The target is a DUF3846 domain-containing protein from Microbacteriaceae, possibly a single domain of it: MVTGIVIPHDSDMPVYEQQFAELTDYQEAVGGYIEPIRLTTAKLTMYANEEGKVHRLPRNRRATALWWLLDPIERALEELVGNVVVIGAPHGTFTSASVPDDLHHLLLGAARFRVEIETVAHPDWRRTEVEFDNYFDAALHALLYADADDAVIDVRVVEQ

The starting design is a 73-residue helical minibinder: GITLRELARELLEKYAGDEDMAELKDILKFILRVIDKMTEEEKEQILKYLQAGDPEALEEIKEIIKRFRERMR

Co-folded model of the target and the binder:
């Protein structure tokens, strides 16, 4: 039994926690066969529909923002489509792990968020002044900030 | 000598606001974000190409980054 977070592609539907006991649970959540996306640095696994782009499933802006924010190696190279499931990275071969507690809290428990930046001039994380009440709004703002400002090396979202 | 981290920061500052250098700046930001996961050989090669500064150097850096990504998968 693995605890994961489902990110529906429809932004009007909230992200939610789900228990996954077997392969069919993942398949039902994404609406088809699963494709794993490994976020090695963040120690996460995302599952998306393996045929999502062939079937032209809608873009999942929230899952894409999370992926790009947490995986600086793969940032901005590809988008996710359809419903997405997030769990932890396995501790060994042929195992699964629940989503880490800190990400679970950040996505489901926290209420206030702030974007922090690292700049060329200041290698320490610095808070920006804008607060958010939604993780994904903060994530999208952070990614746009990084893209727009030559002085910004990296961005992250923290609980306020 | 100058380190890759130091040179990358210097070049980002030098080319701030220069739209013609957008690709280089994106590459330098990527390098700084992942530099702690690069091998010493990768860092040394990128540093040599950045110091050379010719157009072919950028393509060589992109190839090193491509192999880095493949290694990290």

The site consists mostly of loops. The target offers nonpolar side chains at Pro72, Ile73, Val120 and Ile153, acidic ones including Glu118 and Asp150, and a helical pair, Thr40 and Thr41. All structures and outcomes here are computed predictions, unconfirmed by experiment.

## Round 1: position 16

Q: What happens on changing the binder's alanine 16 to leucine?

A: The calculation strongly favors it. In a binder loop, Ala16 only grazes target Asp150, whereas Leu16 rests against both Asp150 and Ala151, probably filling space a methyl group cannot reach. Binder Leu12 and Lys29 also gain contact with target Ile153, though Lys29 gives up others. This becomes the current lead.

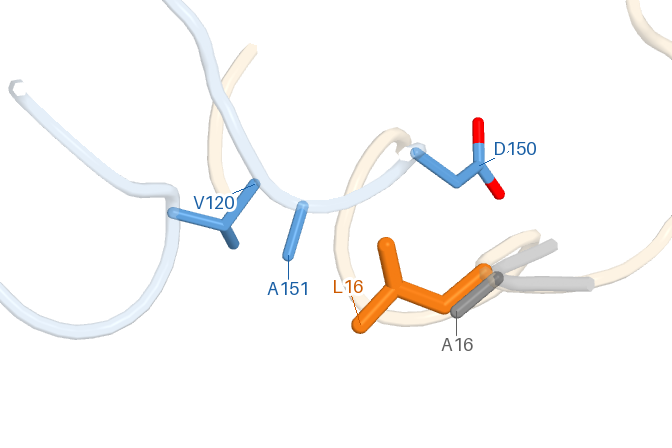
Alanine 16 (gray) to leucine (orange), with target Val120, Asp150 and Ala151 (blue). Throughout, dashed lines are the polar contacts of just the one model drawn; the description keeps to bonds found in a majority of the models.

## Round 2: positions 16 and 30

Q: How does the current lead take leucine 16 to proline with phenylalanine 30 to alanine?

A: The pair is predicted to be very damaging. Pro16 hardly reaches target Asp150, and Ala30, in helix 2, only brushes target Ile73, where the ring used to lie. Lost nonpolar contact at either position could be responsible.

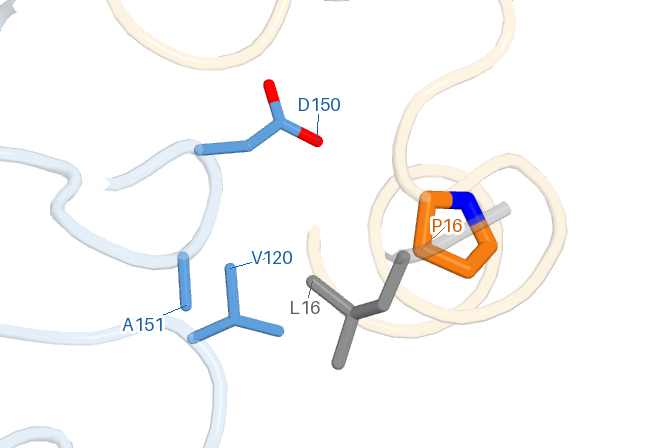
Leucine 16 to proline, with target Val120, Asp150 and Ala151.

## Round 3: positions 37 and 66

Q: What about lysine 37 to tyrosine with lysine 66 to aspartate?

A: This is predicted to be advantageous, and both replacements join the current lead. Tyr37, in helix 2, lies against target Thr41 as lysine did, and binder Val34 gains contact with target Pro72. Position 66, in helix 4, has no lasting target contact either way. The ring may suit Thr41 better, but neither replacement can be credited alone.

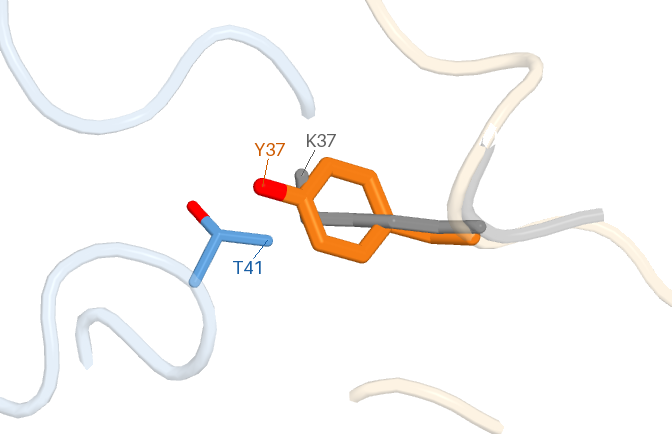
Lysine 37 to tyrosine, with target Thr41.

## Round 4: positions 16 and 37

Q: Suppose we change leucine 16 to threonine and tyrosine 37 to glutamine?

A: The calculation strongly disfavors this. Thr16 and Gln37 only skim target Asp150 and Thr41, respectively, and binder Leu12 loses target Ile153. These smaller, polar side chains seem to cover the surface less well.

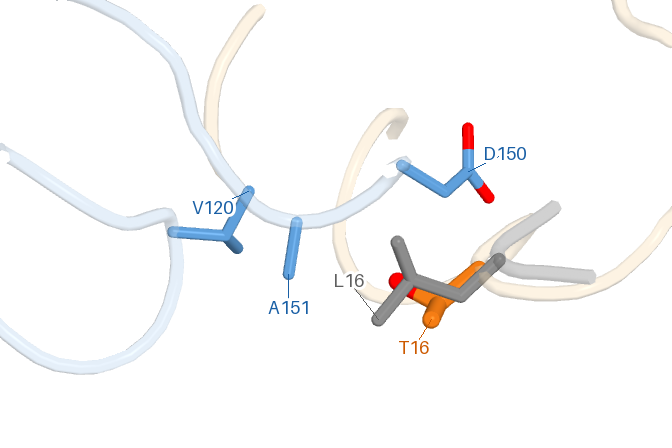
Leucine 16 to threonine, with target Val120, Asp150 and Ala151.

## Round 5: position 73

Q: At the binder's C-terminus, what follows from arginine 73 to leucine?

A: The replacement is favored and enters the current lead. Arg73 formed a salt bridge with target Glu74, while Leu73 has no persistent partner on the target. The contacts do not explain the gain.

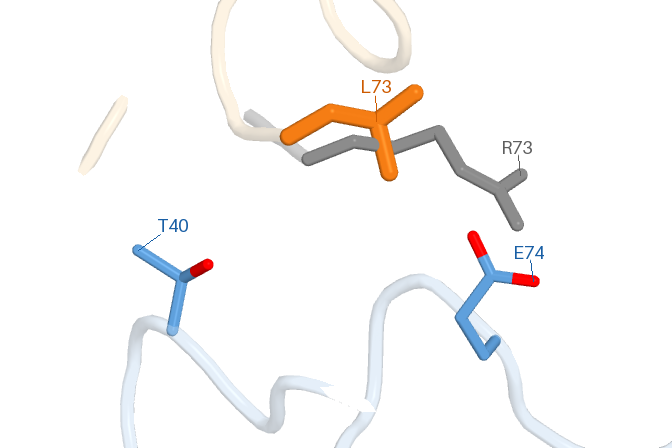
Arginine 73 to leucine, with target Thr40 and Glu74.

## Round 6: position 9

Q: In helix 1, how does arginine 9 to histidine fare?

A: It is predicted to be damaging. Arg9 forms a salt bridge with target Glu118, hydrogen-bonds to the backbone of Thr119 and Val120, and leans on Pro123. His9 merely grazes target Val120 and Ile153, presumably lacking the reach and charge for that network.

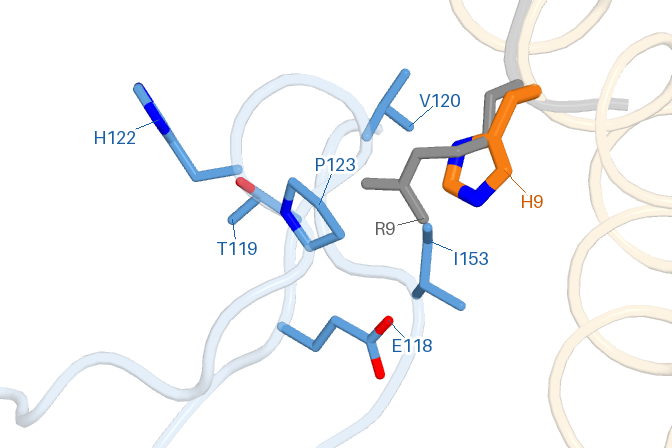
Arginine 9 to histidine, with target Glu118, Thr119, Val120 and Ile153.

## Round 7: positions 29 and 68

Q: What comes of lysine 29 to phenylalanine with phenylalanine 68 to isoleucine?

A: The pair is heavily disfavored. In the current lead, Lys29 hydrogen-bonds to the target backbone at Asp150 and Val152 and touches Ile153, while Phe68 meets target Ile73. The variant cannot be placed reliably, so its contacts are unknown, though a phenyl ring cannot donate lysine's hydrogen bonds.

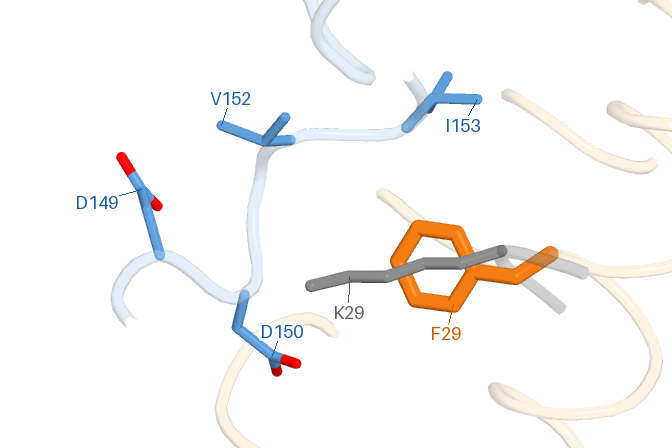
Lysine 29 to phenylalanine, with target Asp150, Val152 and Ile153.

## Round 8: position 34

Q: And valine 34 to leucine, in helix 2?

A: The calculation disfavors it. Both side chains sit against target Pro72 and Ile73, but binder Phe68 now loses its contact with Ile73. The extra bulk may disturb how neighbors share this patch.

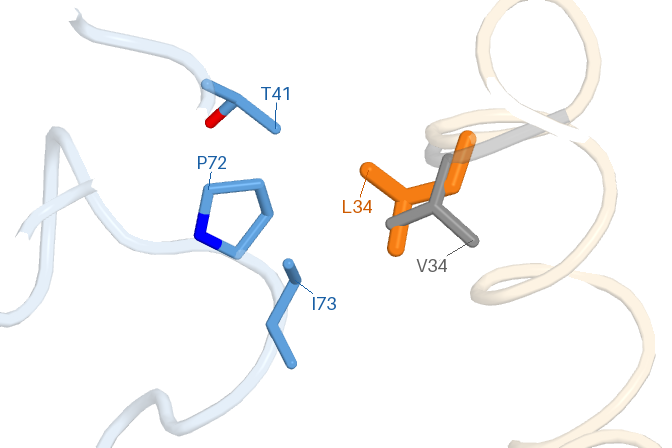
Valine 34 to leucine, with target Thr41, Pro72 and Ile73.

## Round 9: positions 18 and 32

Q: What do aspartate 18 to histidine and leucine 32 to asparagine do together?

A: They are predicted to be highly damaging. Loop residue 18 loses a faint contact with target Asp150. Asn32 still meets target Ile153, but a polar amide is plausibly a poorer partner for that hydrocarbon. The two effects cannot be separated.

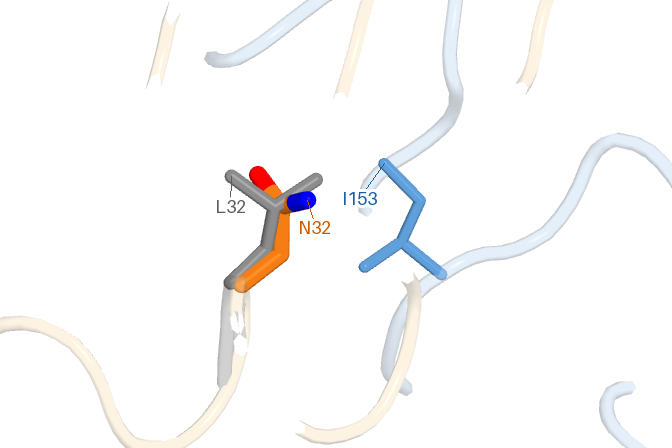
Leucine 32 to asparagine, with target Ile153.

## Round 10: position 33

Q: What would you expect from arginine 33 to leucine, in helix 2?

A: It is strongly disfavored. Leucine keeps the contacts with target Pro72 and Asp154 and removes a positive charge near target Arg75. However, the hydrogen bond to the target's Ile153 backbone disappears, and binder Lys29 shifts off Ile153. These losses apparently outweigh any relief from repulsion.

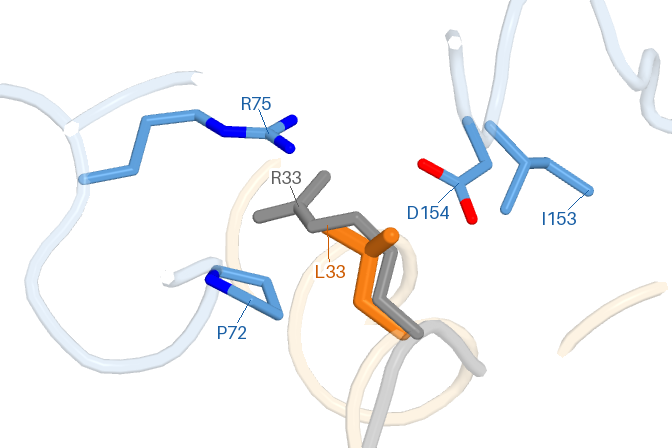
Arginine 33 to leucine, with target Pro72, Arg75, Ile153 and Asp154.

## Round 11: positions 13 and 35

Q: How about glutamate 13 to aspartate with isoleucine 35 to valine?

A: The prediction is that this is very damaging. Asp13, in helix 1, retains contact with target Val120, and residue 35 has no stable target contact in either form. Binder Lys29 moves from target Ile153 toward Asp149 and Asp150, but the contacts offer no clear reason for so large a loss.

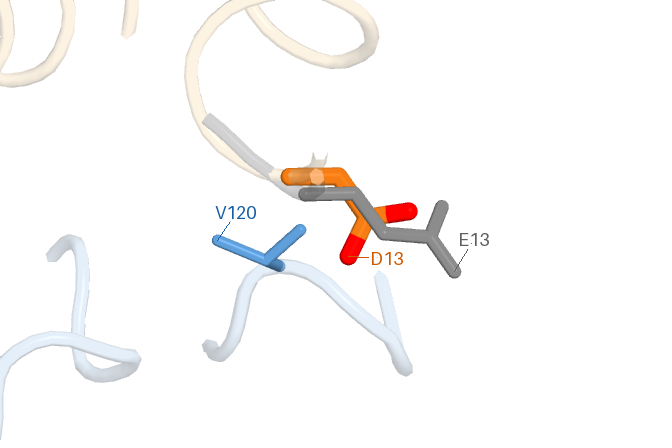
Glutamate 13 to aspartate, with target Val120.

## Round 12: position 72

Q: In helix 4, what is the effect of methionine 72 to tryptophan?

A: It is disfavored by a wide margin. Met72 touches target Ile73 and hydrogen-bonds through its own backbone to target Thr40. Trp72 spreads over Thr40, Thr41 and Ile73 but loses that bond, perhaps because the large ring displaces the backbone.

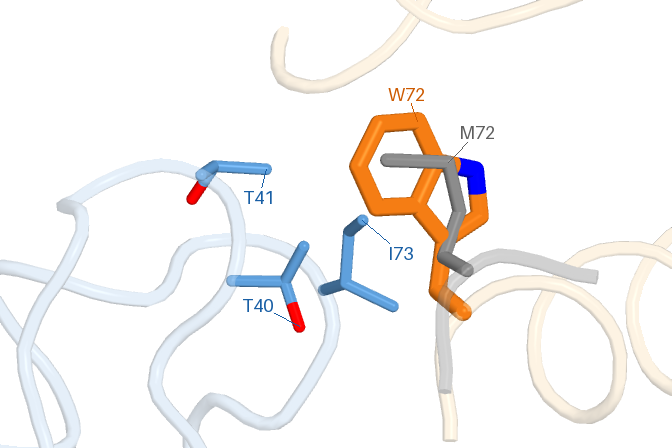
Methionine 72 to tryptophan, with target Thr40, Thr41 and Ile73.

## Round 13: positions 15 and 69

Q: What if tyrosine 15 to phenylalanine accompanies arginine 69 to isoleucine?

A: The combination is predicted to be severely damaging. Either ring at 15 only brushes target Asp150. Ile69, in helix 4, touches target Ile73 and Arg75 but lacks arginine's hydrogen bond to the Ile73 backbone. That is a plausible cause, though it is not tested alone.

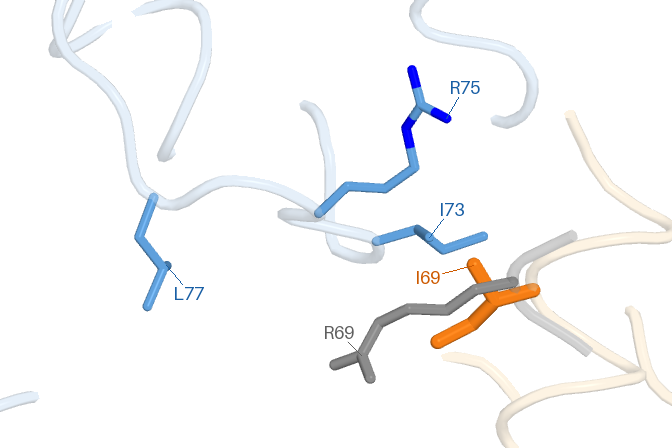
Arginine 69 to isoleucine, with target Ile73, Arg75 and Leu77.

## Round 14: positions 9 and 25

Q: Where do arginine 9 to valine and lysine 25 to arginine take us?

A: The calculation strongly disfavors them and finds no dependable arrangement of the complex. Valine cannot reproduce Arg9's polar bonds. Whether Arg25, in helix 2, keeps lysine's salt bridge with target Asp150 is unknown.

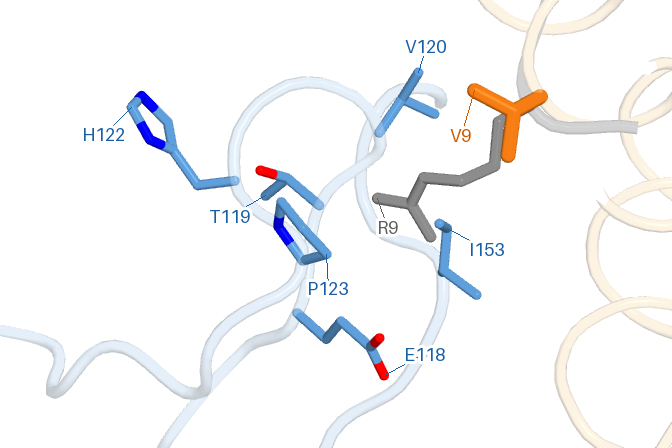
Arginine 9 to valine, with target Glu118, Thr119, Val120 and Pro123.

## Round 15: positions 12 and 68

Q: What of leucine 12 to glutamine with phenylalanine 68 to tryptophan?

A: This is predicted to be very damaging, and the binder's placement becomes uncertain. Leu12 ordinarily spans target Val120 and Ile153, and Phe68 adjoins target Ile73. Added polarity at the first patch or bulk at the second could be responsible.

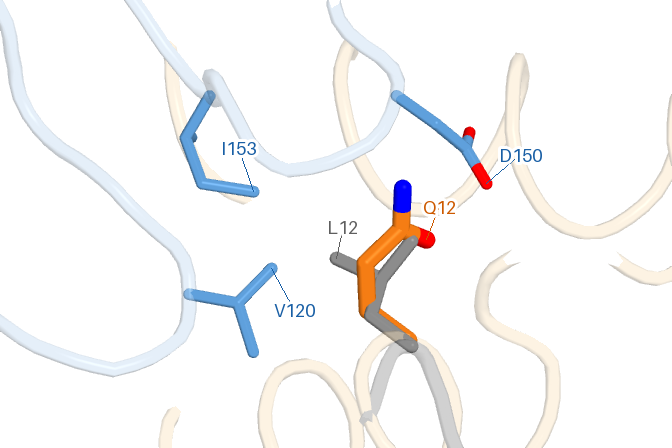
Leucine 12 to glutamine, with target Val120, Asp150 and Ile153.

## Round 16: position 30

Q: How does phenylalanine 30 to tryptophan compare with the current lead?

A: It is disfavored. Trp30 keeps the contact with target Ile73 and adds a hydrogen bond to its backbone, so the contacts leave the decline unexplained.

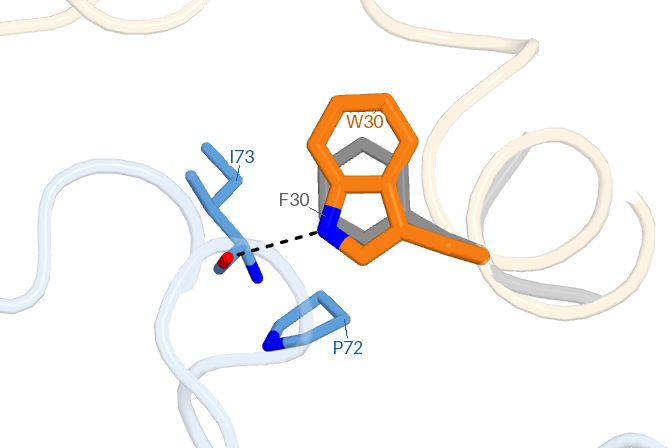
Phenylalanine 30 to tryptophan, with target Pro72 and Ile73.

## Round 17: position 9

Q: What happens with arginine 9 to aspartate?

A: It is predicted to be highly damaging, and no trustworthy placement emerges. A short acidic side chain would forfeit the salt bridge with target Glu118 and might repel it.

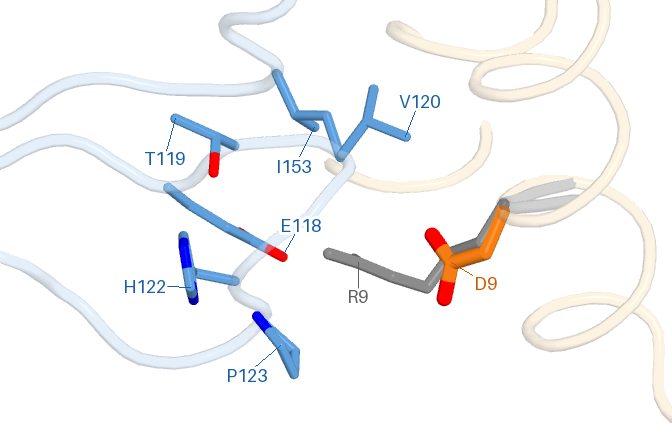
Arginine 9 to aspartate, overlaid on the earlier design's pose, with target Glu118, Thr119 and Val120.

## Round 18: position 9

Q: And arginine 9 to asparagine?

A: The calculation strongly disfavors it, again leaving the geometry unresolved. Asparagine is neutral, so repulsion alone cannot explain the results at this position. All the replacements here fit a need for arginine's length and positive charge.

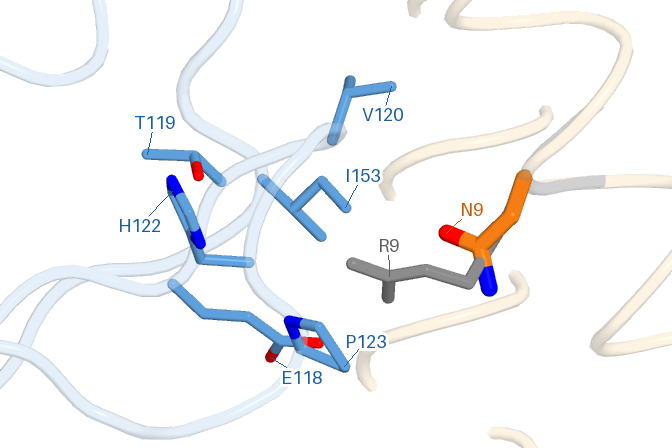
Arginine 9 to asparagine, overlaid on the earlier design's pose, with target Glu118, Thr119 and Val120.

## What the predictions favor

The best design, strongly favored over the start and with a confidently predicted interface, carries Leu16, Tyr37, Asp66 and Leu73: GITLRELARELLEKYLGDEDMAELKDILKFILRVIDYMTEEEKEQILKYLQAGDPEALEEIKEIIDRFRERML

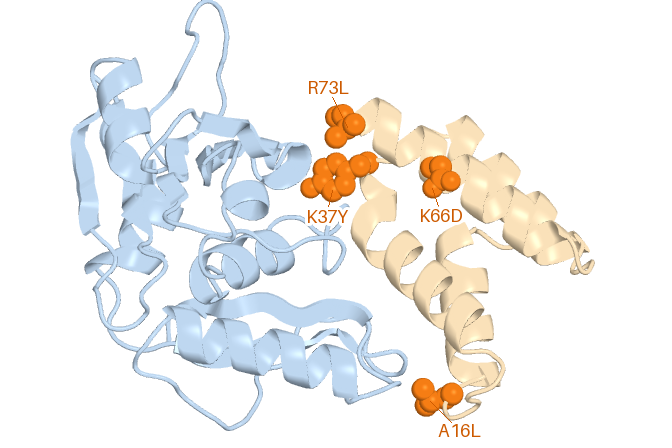
The final complex, with the target pale blue, the binder pale orange and side chains that differ from the start as orange spheres.

The predictions favor long, basic binder side chains that reach the target's acids and backbone: Arg9 at Glu118, Thr119 and Val120, and Arg33 at Ile153. Binder Lys25, Lys29 and Arg69 make similar bonds, although they are only tested in paired replacements.

They also favor well-fitted nonpolar contact, most clearly binder Leu16 against target Asp150 and Ala151. Binder Leu12 and Leu32 cover target Ile153, while Phe30, Val34, Phe68 and Met72 surround target Ile73. Binder Tyr37, on target Thr41, is favored together with Asp66, and Leu73 is favored without a steady contact.

The calculations argue against shortening Arg9 or Arg33, putting polar groups in place of the interface leucines, and enlarging the side chains around target Ile73, even when doing so adds contacts.